# Mutating a minibinder against bacterial enoyl-CoA hydratase

The target, enoyl-CoA hydratase: MSEHVKIERKDGLLAIRLARPERRNAITVAMYAALADAIEDASDDPQVRVITLAGEGEDFTAGNDLGDFLQAMPDPGSGEDISVWRLLRALARNPVPLVAAVHGNAVGIGTTMLFHCDFVLAEEGCRMVMPFVDLGLVPEAASSLIMPRLSGRRRAARHILLGDPFGPSDALEMGVASHVVPKGQLRAACDTLVGRLLAKPPESLRQTQALLRREATAEILERMELENSHFAARLQSDEVKQAIAAFFAARAKA

The starting 64-residue binder: SLRRRLARELNDAVDELMDSPSRGVRERAAERALKAFEQAIENGFDKFLRAFARFVISARYFVR

In silico complex, binder last:
């Protein structure tokens, strides 16, 4: 278990916190594995009735971390893709109500993982962004399937094709967030929602959540595989090479 | 191994690129990072390239 993922269990709640605030909760391979372990374990534990996911510090998560992949990929069989893939599959298969409490920035996978949550509380001032196409890439986490269904094709196009960031009001309107919360009230709102969920009959709640997801799970997993194959092909493209070179040049001048 | 050396070179160069206050240091770091990335492509290090691309997605929205 990673020291950068804190797990607390109490009264049917599994509370997960991203605890790497000095790096804006950028997710390492070890953190992906710890998150996957927690979700998989909760799926098998009847005592876990609600899962929450939140970040410490200024942001929900900056997305993927570069600095750890050297250590996590000393061996061809134990790469970052395996850990990220485990988490995404665990999210797609999760029968336990999952609540994300989002503040600050949610970038890349930090936004696309939210599509797998049953509730998303978006704090005022938060910012969500999926800039895959800007880098010559394609989306991940089945966002190319889920977001058009959730928000309509045109709103999905704005945020996936153009990569336009969006805030809590737009997130609510698009169905990406279930709640918008005033600044400073995210923890209290999350506690209230958790309390309401824990007051429900636990087996009925869990079965109802699974029914909400039943038809989608196989389809989501298939779309993730399709996205992954396109993503792999994009890594060899001139567009990705040019976008990365442009990123390096822009950062050097800043 | 070559893969591990390129990963270390890329990590070090990117750290300087993101963190150094000196434009000259950042410009040289950018050149080293691009060279390491291009060598990873030439050698077909797919998992390395995936991790890096996902990092660049994140890094565009965070500067130090």
């Amino acid at each position: 278990m990673s020291e950068h993922v804190k797990i607390e269990r109490k009264d049917g709640l599994l509370a997960i916190r991203l605890a790497r605030p000095e790096r804006r909760n950028a997710i390492t391979v070890a953190m992906y594995a710890a998150l996957a372990d927690a979700i998989e374990d909760a799926s098998d534990d009847p005592q876990v009735r609600v899962i929450t996911l939140a970040g410490e510090g200024e942001d929900f998560t900056a997305g993927n971390d570069l600095g750890d992949f050297l250590q996590a990929m000393p061996d061809p069989g134990s790469g970052e893709d395996i850990s990220v893939w485990r988490l995404l599959r665990a999210l797609a298969r999760n029968p336990v109500p999952l609540v994300a409490a989002v503040h600050g920035n949610a970038v890349g996978i930090g936004t696309t993982m939210l599509f797998h949550c049953d509730f998303v509380l978006a704090e005022e001032g938060c910012r969500m962004v999926m800039p895959f196409v800007d880098l010559g890439l394609v989306p991940e986490a089945a966002s190319s399937l889920i977001m058009p269904r959730l928000s309509g094709r045109r709103r999905a196009a704005r945020h996936i094709l153009l990569g336009d960031p969006f805030g809590p009001s737009d997130a609510l309107e698009m169905g990406v967030a279930s709640h918008v919360v005033p600044k400073g009230q995210l923890r209290a709102a999350c506690d209230t929602l958790v309390g309401r969920l824990l007051a429900k009959p636990p087996e009925s709640l869990r079965q109802t959540q699974a029914l909400l997801r039943r038809e989608a799970t196989a389809e989501i997993l298939e779309r993730m595989e399709l996205e992954n194959s396109h993503f792999a092909a994009r890594l060899q493209s001139d567009e990705v090479k040019q976008a990365i070179a442009a990123f390096f040049a822009a950062r050097a001048k800043a | 191994s070559l893969r591990r050396r390129l990963a270390r070179e890329l990590n070090d160069a990117v750290d300087e690129l993101m963190d150094s206050p000196s434009r000259g240091v950042r410009e040289r770091a950018a050149e080293r990072a691009l060279k390491a990335f291009e060598q990873a492509i030439e050698n077909g290090f797919d998992k390395f390239l995936r991790a890096f691309a996902r990092f660049v997605i994140s890094a565009r929205y965070f500067v130090r």

The binder has three helices. Helix 1 lies against target Leu66, Leu70 and Pro74, and helix 2 against the target helix bearing Lys241 and Phe248. Helix 3 reaches a hydrophobic patch around target Val107, Pro131 and Leu135.

All structures and binding effects described here are computed, not measured. Each variant is compared with the baseline, the best design so far. Mutated residues belong to the binder, and the partners they touch belong to the target.

## I41R and Y61E

Ile41 in helix 2 touches Lys241, and Tyr61 in helix 3 covers Val107, Arg127, Val129 and Pro131. Would I41R with Y61E leave binding unaffected?

No, predicted binding rises, and this becomes the baseline. Arg41 hydrogen-bonds to the backbone of Leu235, Gln236 and Ser237, while Glu61 forms a salt bridge with Arg127. Either polar pairing could contribute.

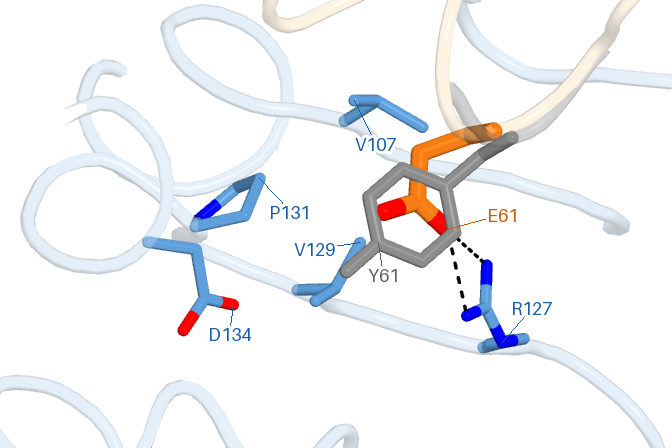
Y61E, with the old side chain gray, the new one orange, and target Val107, Arg127 and Val129 blue. Each close-up shows one of several predicted models, with close polar atoms joined by dashes; a bond that most other predictions lack is treated as absent in the text.

## R41A and R50I

Arg41 bonds to the target backbone, while Arg50 in helix 3 meets Asn228, Phe231, Ala232 and Leu235. Should R41A with R50I raise or lower binding?

Neither is predicted, so the baseline stays. Ala41 keeps only a backbone bond to Gln236, and Ile50 touches Trp85, Phe231 and Leu235. Hydrophobic contact may offset the lost hydrogen bonds.

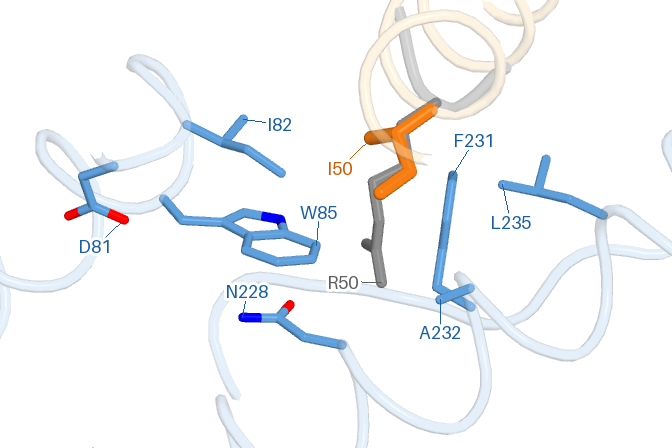
R50I near target Trp85, Phe231 and Leu235.

## A30Y

Ala30 in helix 2 rests on Phe248. Is A30Y affinity-enhancing, affinity-reducing or affinity-neutral?

It is predicted to be neutral and is not kept. Tyrosine also reaches Ala249 and Ala252, apparently fitting without benefit.

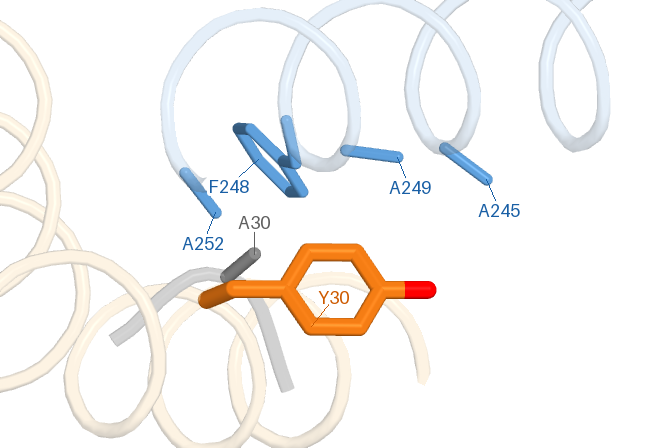
A30Y near target Phe248, Ala249 and Ala252.

## A33M and F37W

In helix 2, Ala33 touches Phe248 and Phe37 touches Ile244. True or false: A33M with F37W changes binding very little?

False; predicted binding deteriorates, and both are dropped. Each keeps its partner and Trp37 adds Val240, but binder Arg41 loses hydrogen bonds, suggesting that the added bulk shifts the helix.

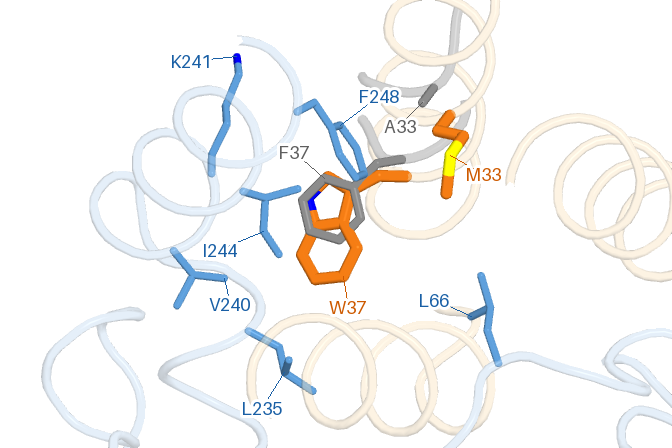
F37W and A33M near target Val240, Ile244 and Phe248.

## L49F and E61D

In helix 3, Leu49 touches Leu235, and Glu61 meets Val107, Val129 and Arg127. Does L49F with E61D make a better binder?

No, a far worse one is predicted, and the baseline stands. Phe49 adds Gln236, while Asp61 keeps the salt bridge but loses Val129. Crowding by the ring or the acid's shorter reach could be responsible.

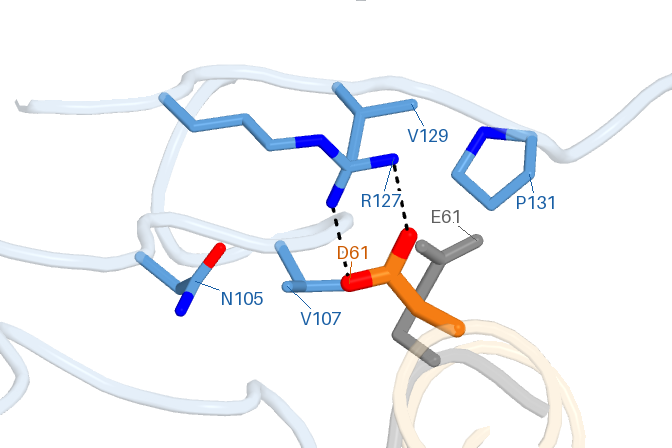
E61D near target Val107, Arg127 and Val129.

## F48V

Phe48 in helix 3 lies against Leu70 and Met73. Would F48V be worth keeping?

Yes, predicted binding improves, and it joins the baseline. Val48 touches Phe69 and Met73, as binder Ala7 now does too. The smaller side chain may let helix 1 settle closer.

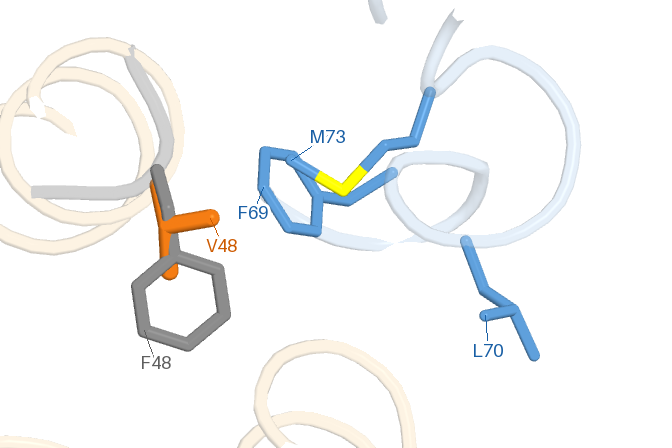
F48V near target Phe69, Leu70 and Met73.

## K47D and F52L

In helix 3, Lys47 hydrogen-bonds to the Glu80 backbone, and Phe52 touches Ile244 and Phe248. Would K47D with F52L leave binding unaffected?

No, modelled binding rises, and both carry forward. Asp47 meets Met73, Leu52 keeps Phe248, and binder Leu10 and Asn11 reach target Leu70. Smaller side chains may allow better seating, though neither mutation is tested alone.

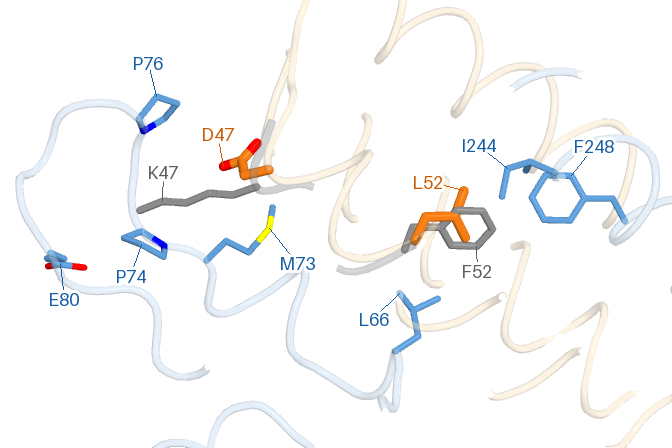
F52L and K47D near target Met73, Glu80 and Phe248.

## E27M and R60L

Glu27 in helix 2 grazes Ala252. Arg60 in helix 3 forms a salt bridge with Asp134 and touches Leu135 and Phe247. Should E27M with R60L raise or lower binding?

They are expected to lower it, so neither stays. Met27 rests on Ala252, while Leu60 touches Pro131 and Leu135 but gives up Asp134 and Phe247, a plausible cost.

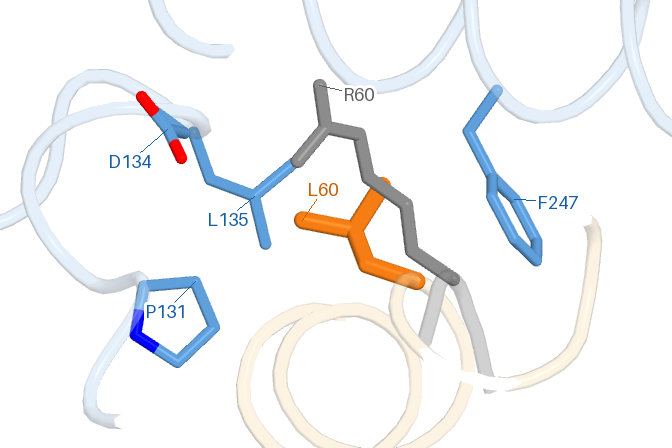
R60L near target Pro131, Asp134 and Phe247.

## R60L

The baseline's Arg60 still engages Asp134, Leu135 and Phe247. Is R60L alone affinity-enhancing, affinity-reducing or affinity-neutral?

It reduces predicted affinity and is dropped. Leu60 retains only Leu135, so this mutation hurts by itself, perhaps because the shorter, uncharged chain engages neither Asp134 nor Phe247.

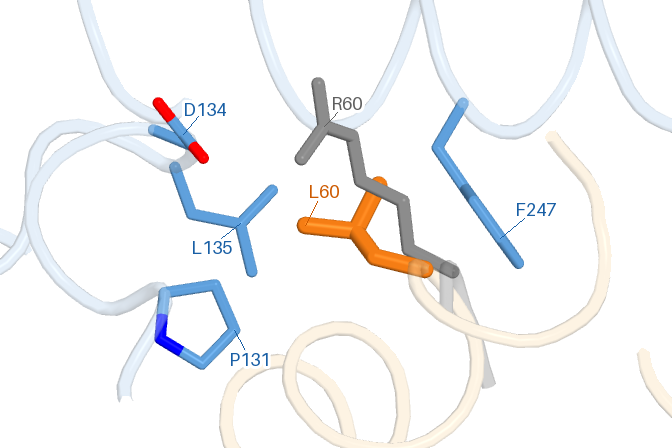
R60L near target Asp134, Leu135 and Phe247.

## F55A and E61Y

Phe55 in helix 3 covers Asp65 and Leu66, while Glu61 pairs with Arg127. True or false: F55A with E61Y changes binding very little?

False; computed binding weakens, and the baseline holds. Ala55 keeps only Leu66, and Tyr61 retains its neighbours without the salt bridge. Either loss could matter.

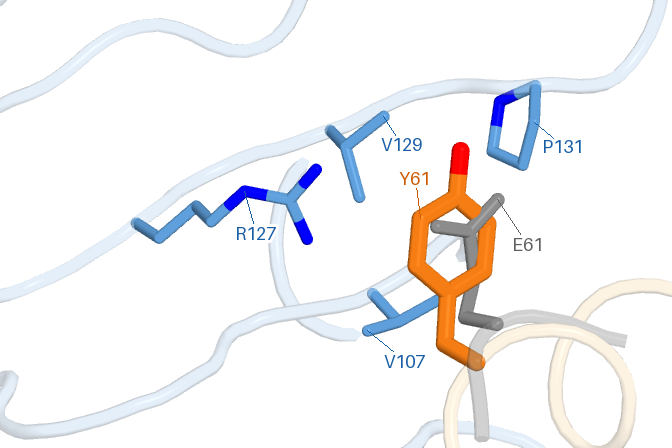
E61Y near target Val107, Arg127 and Val129.

## N11V

Asn11 in helix 1 touches Leu70. Does N11V make a better binder?

No, predicted binding is about the same, and Asn11 stays. Valine touches Leu66 instead, seemingly an even trade.

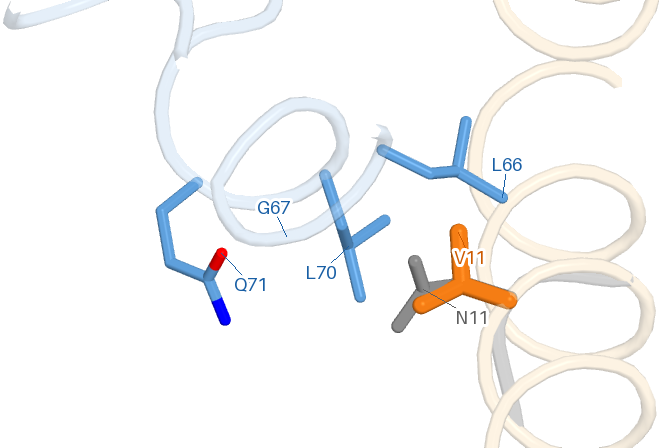
N11V near target Leu66 and Leu70.

## S20W and I57W

Ser20, in a loop, skims Arg251. Ile57 in helix 3 nestles among Pro131, Phe132, Leu135 and Leu137. Would S20W with I57W be worth keeping?

No, predicted binding declines sharply. Trp20 touches Arg251 and Ala254, but Trp57 loses both leucines, and binder Arg60 loses its salt bridge. Tryptophan may be too large at 57, although Trp20 could share the blame.

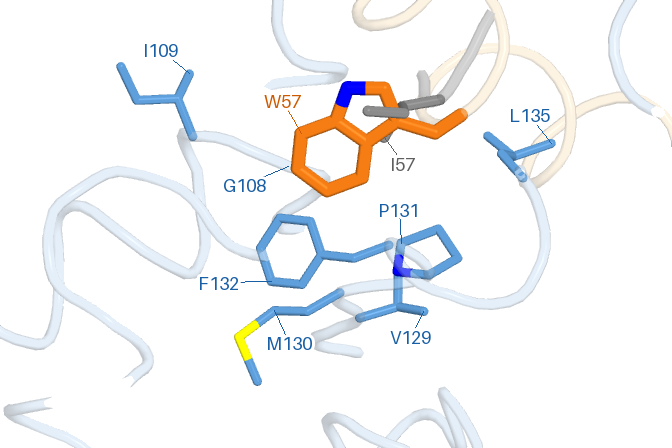
I57W near target Pro131, Phe132 and Leu135.

## E38L

Glu38 in helix 2 forms a salt bridge with Lys241. Would E38L leave binding unaffected?

Yes, predicted binding is essentially unaffected, and Glu38 stays. Leucine still touches Lys241, and a new salt bridge from binder Arg41 to target Asp238 may compensate.

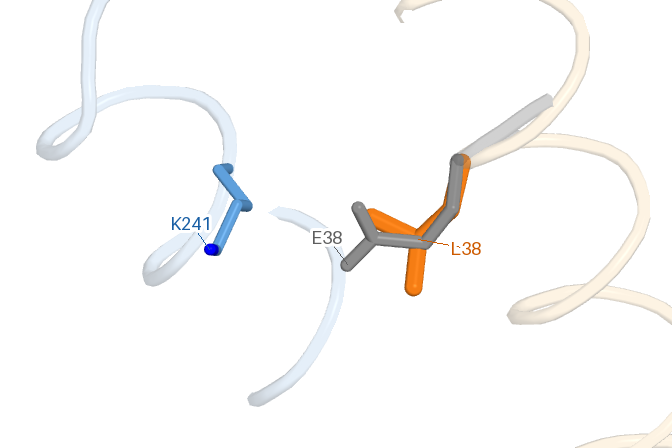
E38L near target Lys241.

## R3Y

Arg3 in helix 1 hydrogen-bonds to the Pro74 backbone and touches Pro76. Should R3Y raise or lower binding?

Neither is expected, so the baseline remains. Tyrosine lies against Met73 and Pro76, perhaps replacing the hydrogen bond with nonpolar contact.

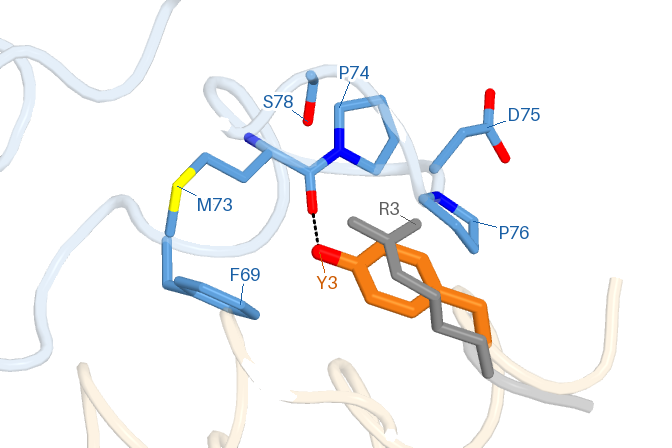
R3Y near target Met73, Pro74 and Pro76.

## F55G and R60M

Phe55 covers Asp65 and Leu66, and Arg60 engages Asp134, Leu135 and Phe247. Is F55G with R60M affinity-enhancing, affinity-reducing or affinity-neutral?

The pair is computed to be neutral and is not kept. Gly55 makes scant contact, and Met60 keeps only Phe247, which Leu60 loses. The contacts do not fully explain this tolerance, but neither the ring nor the salt bridge appears essential.

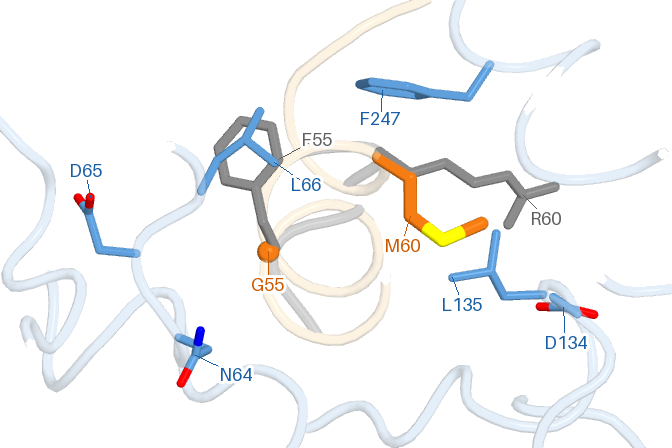
R60M and F55G near target Leu66, Asp134 and Phe247.

## L17I and V48W

Leu17 in helix 1 touches Phe248, Arg251 and Ala252, while Val48 touches Met73. True or false: L17I with V48W changes binding very little?

False; modelled binding deteriorates, and both are dropped. Ile17 loses Ala252, Trp48 adds Leu70, and binder Arg4 loses a salt bridge to target Asp75. Bulk at 48 may interfere, consistent with F48V, but Ile17 could also contribute.

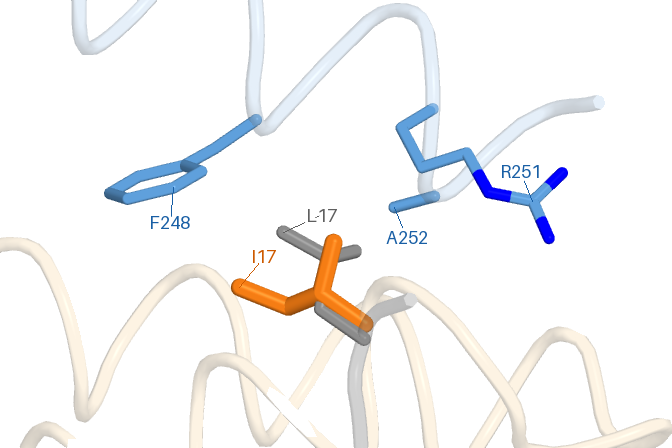
L17I near target Phe248, Arg251 and Ala252.

## A7K and F62H

Ala7 in helix 1 touches Leu70, and Phe62 in helix 3 meets target Arg24, Ala62, Asn105 and Val107. Does A7K with F62H make a better binder?

No, a worse one is predicted, and the baseline stands. Both keep their partners, adding hydrogen bonds to the Leu70 backbone and Arg24 respectively. These may not repay the cost of taking polar groups out of water.

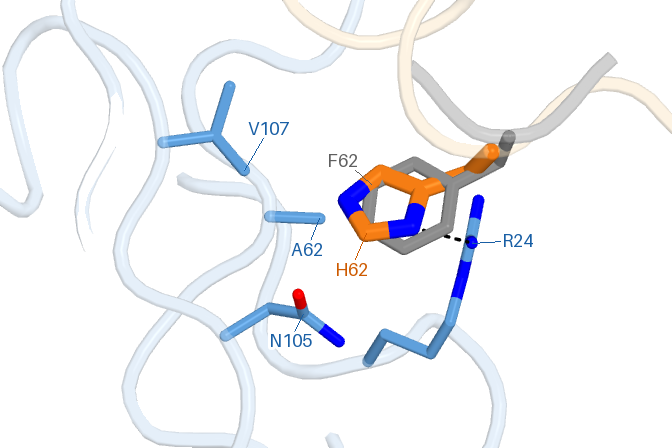
F62H near target Arg24, Asn105 and Val107.

## N11L and E61I

Asn11 touches Leu70, while Glu61 meets Val107, Val129 and Pro131 and pairs with Arg127. Would N11L with E61I be worth keeping?

Not especially; predicted binding barely changes. Leu11 spans Leu66 and Leu70, and Ile61 keeps the nonpolar partners. Hydrophobic contact may make up for the lost salt bridge.

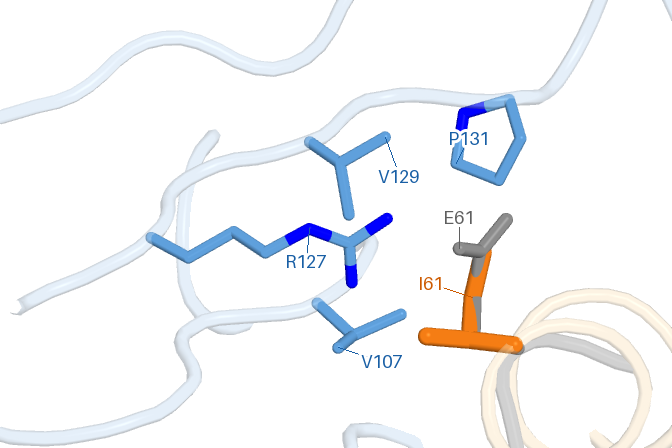
E61I near target Val107, Arg127 and Val129.

## The design with I41R, K47D, F48V, F52L and Y61E

The best design overall: SLRRRLARELNDAVDELMDSPSRGVRERAAERALKAFEQARENGFDDVLRALARFVISAREFVR

It is predicted to bind far better than the start, with a confidently modelled interface.

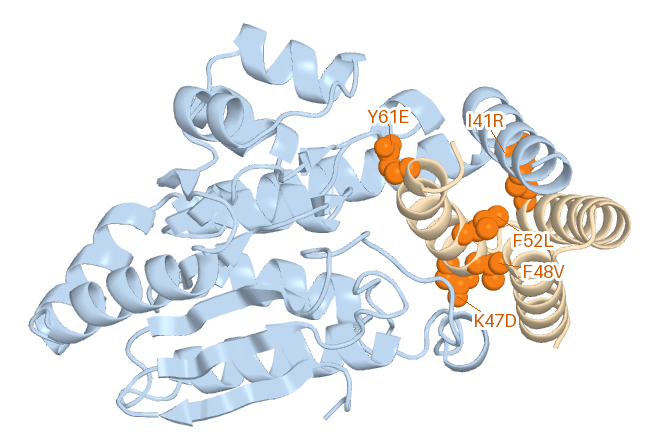
The whole complex, with the target pale blue, the binder pale orange and the side chains that differ from the start as orange spheres.

## What this target wants

The predictions favor a largely hydrophobic interface. Binder Val56 and Ile57 cover the patch around target Leu135, binder Phe62 meets target Val107, and binder Leu17, Leu34 and Leu52 surround target Phe248. Modest size is favored at binder position 48, where valine beats phenylalanine, and Leu52 does well alongside Asp47.

Among polar binder residues, the predictions favor Arg41 with Glu61, though each is replaceable in a paired variant. Position 61 seems to suit glutamate or isoleucine, which reach target Val129 without aromatic bulk. Position 60 seems to want a long chain, arginine or methionine, that reaches target Phe247.

The predictions argue against leucine at binder position 60. Less certainly, because these mutations come in pairs, they disfavor added bulk at 33, 37, 49 and especially 57, aspartate at 61, and polar replacements at 7 and 62.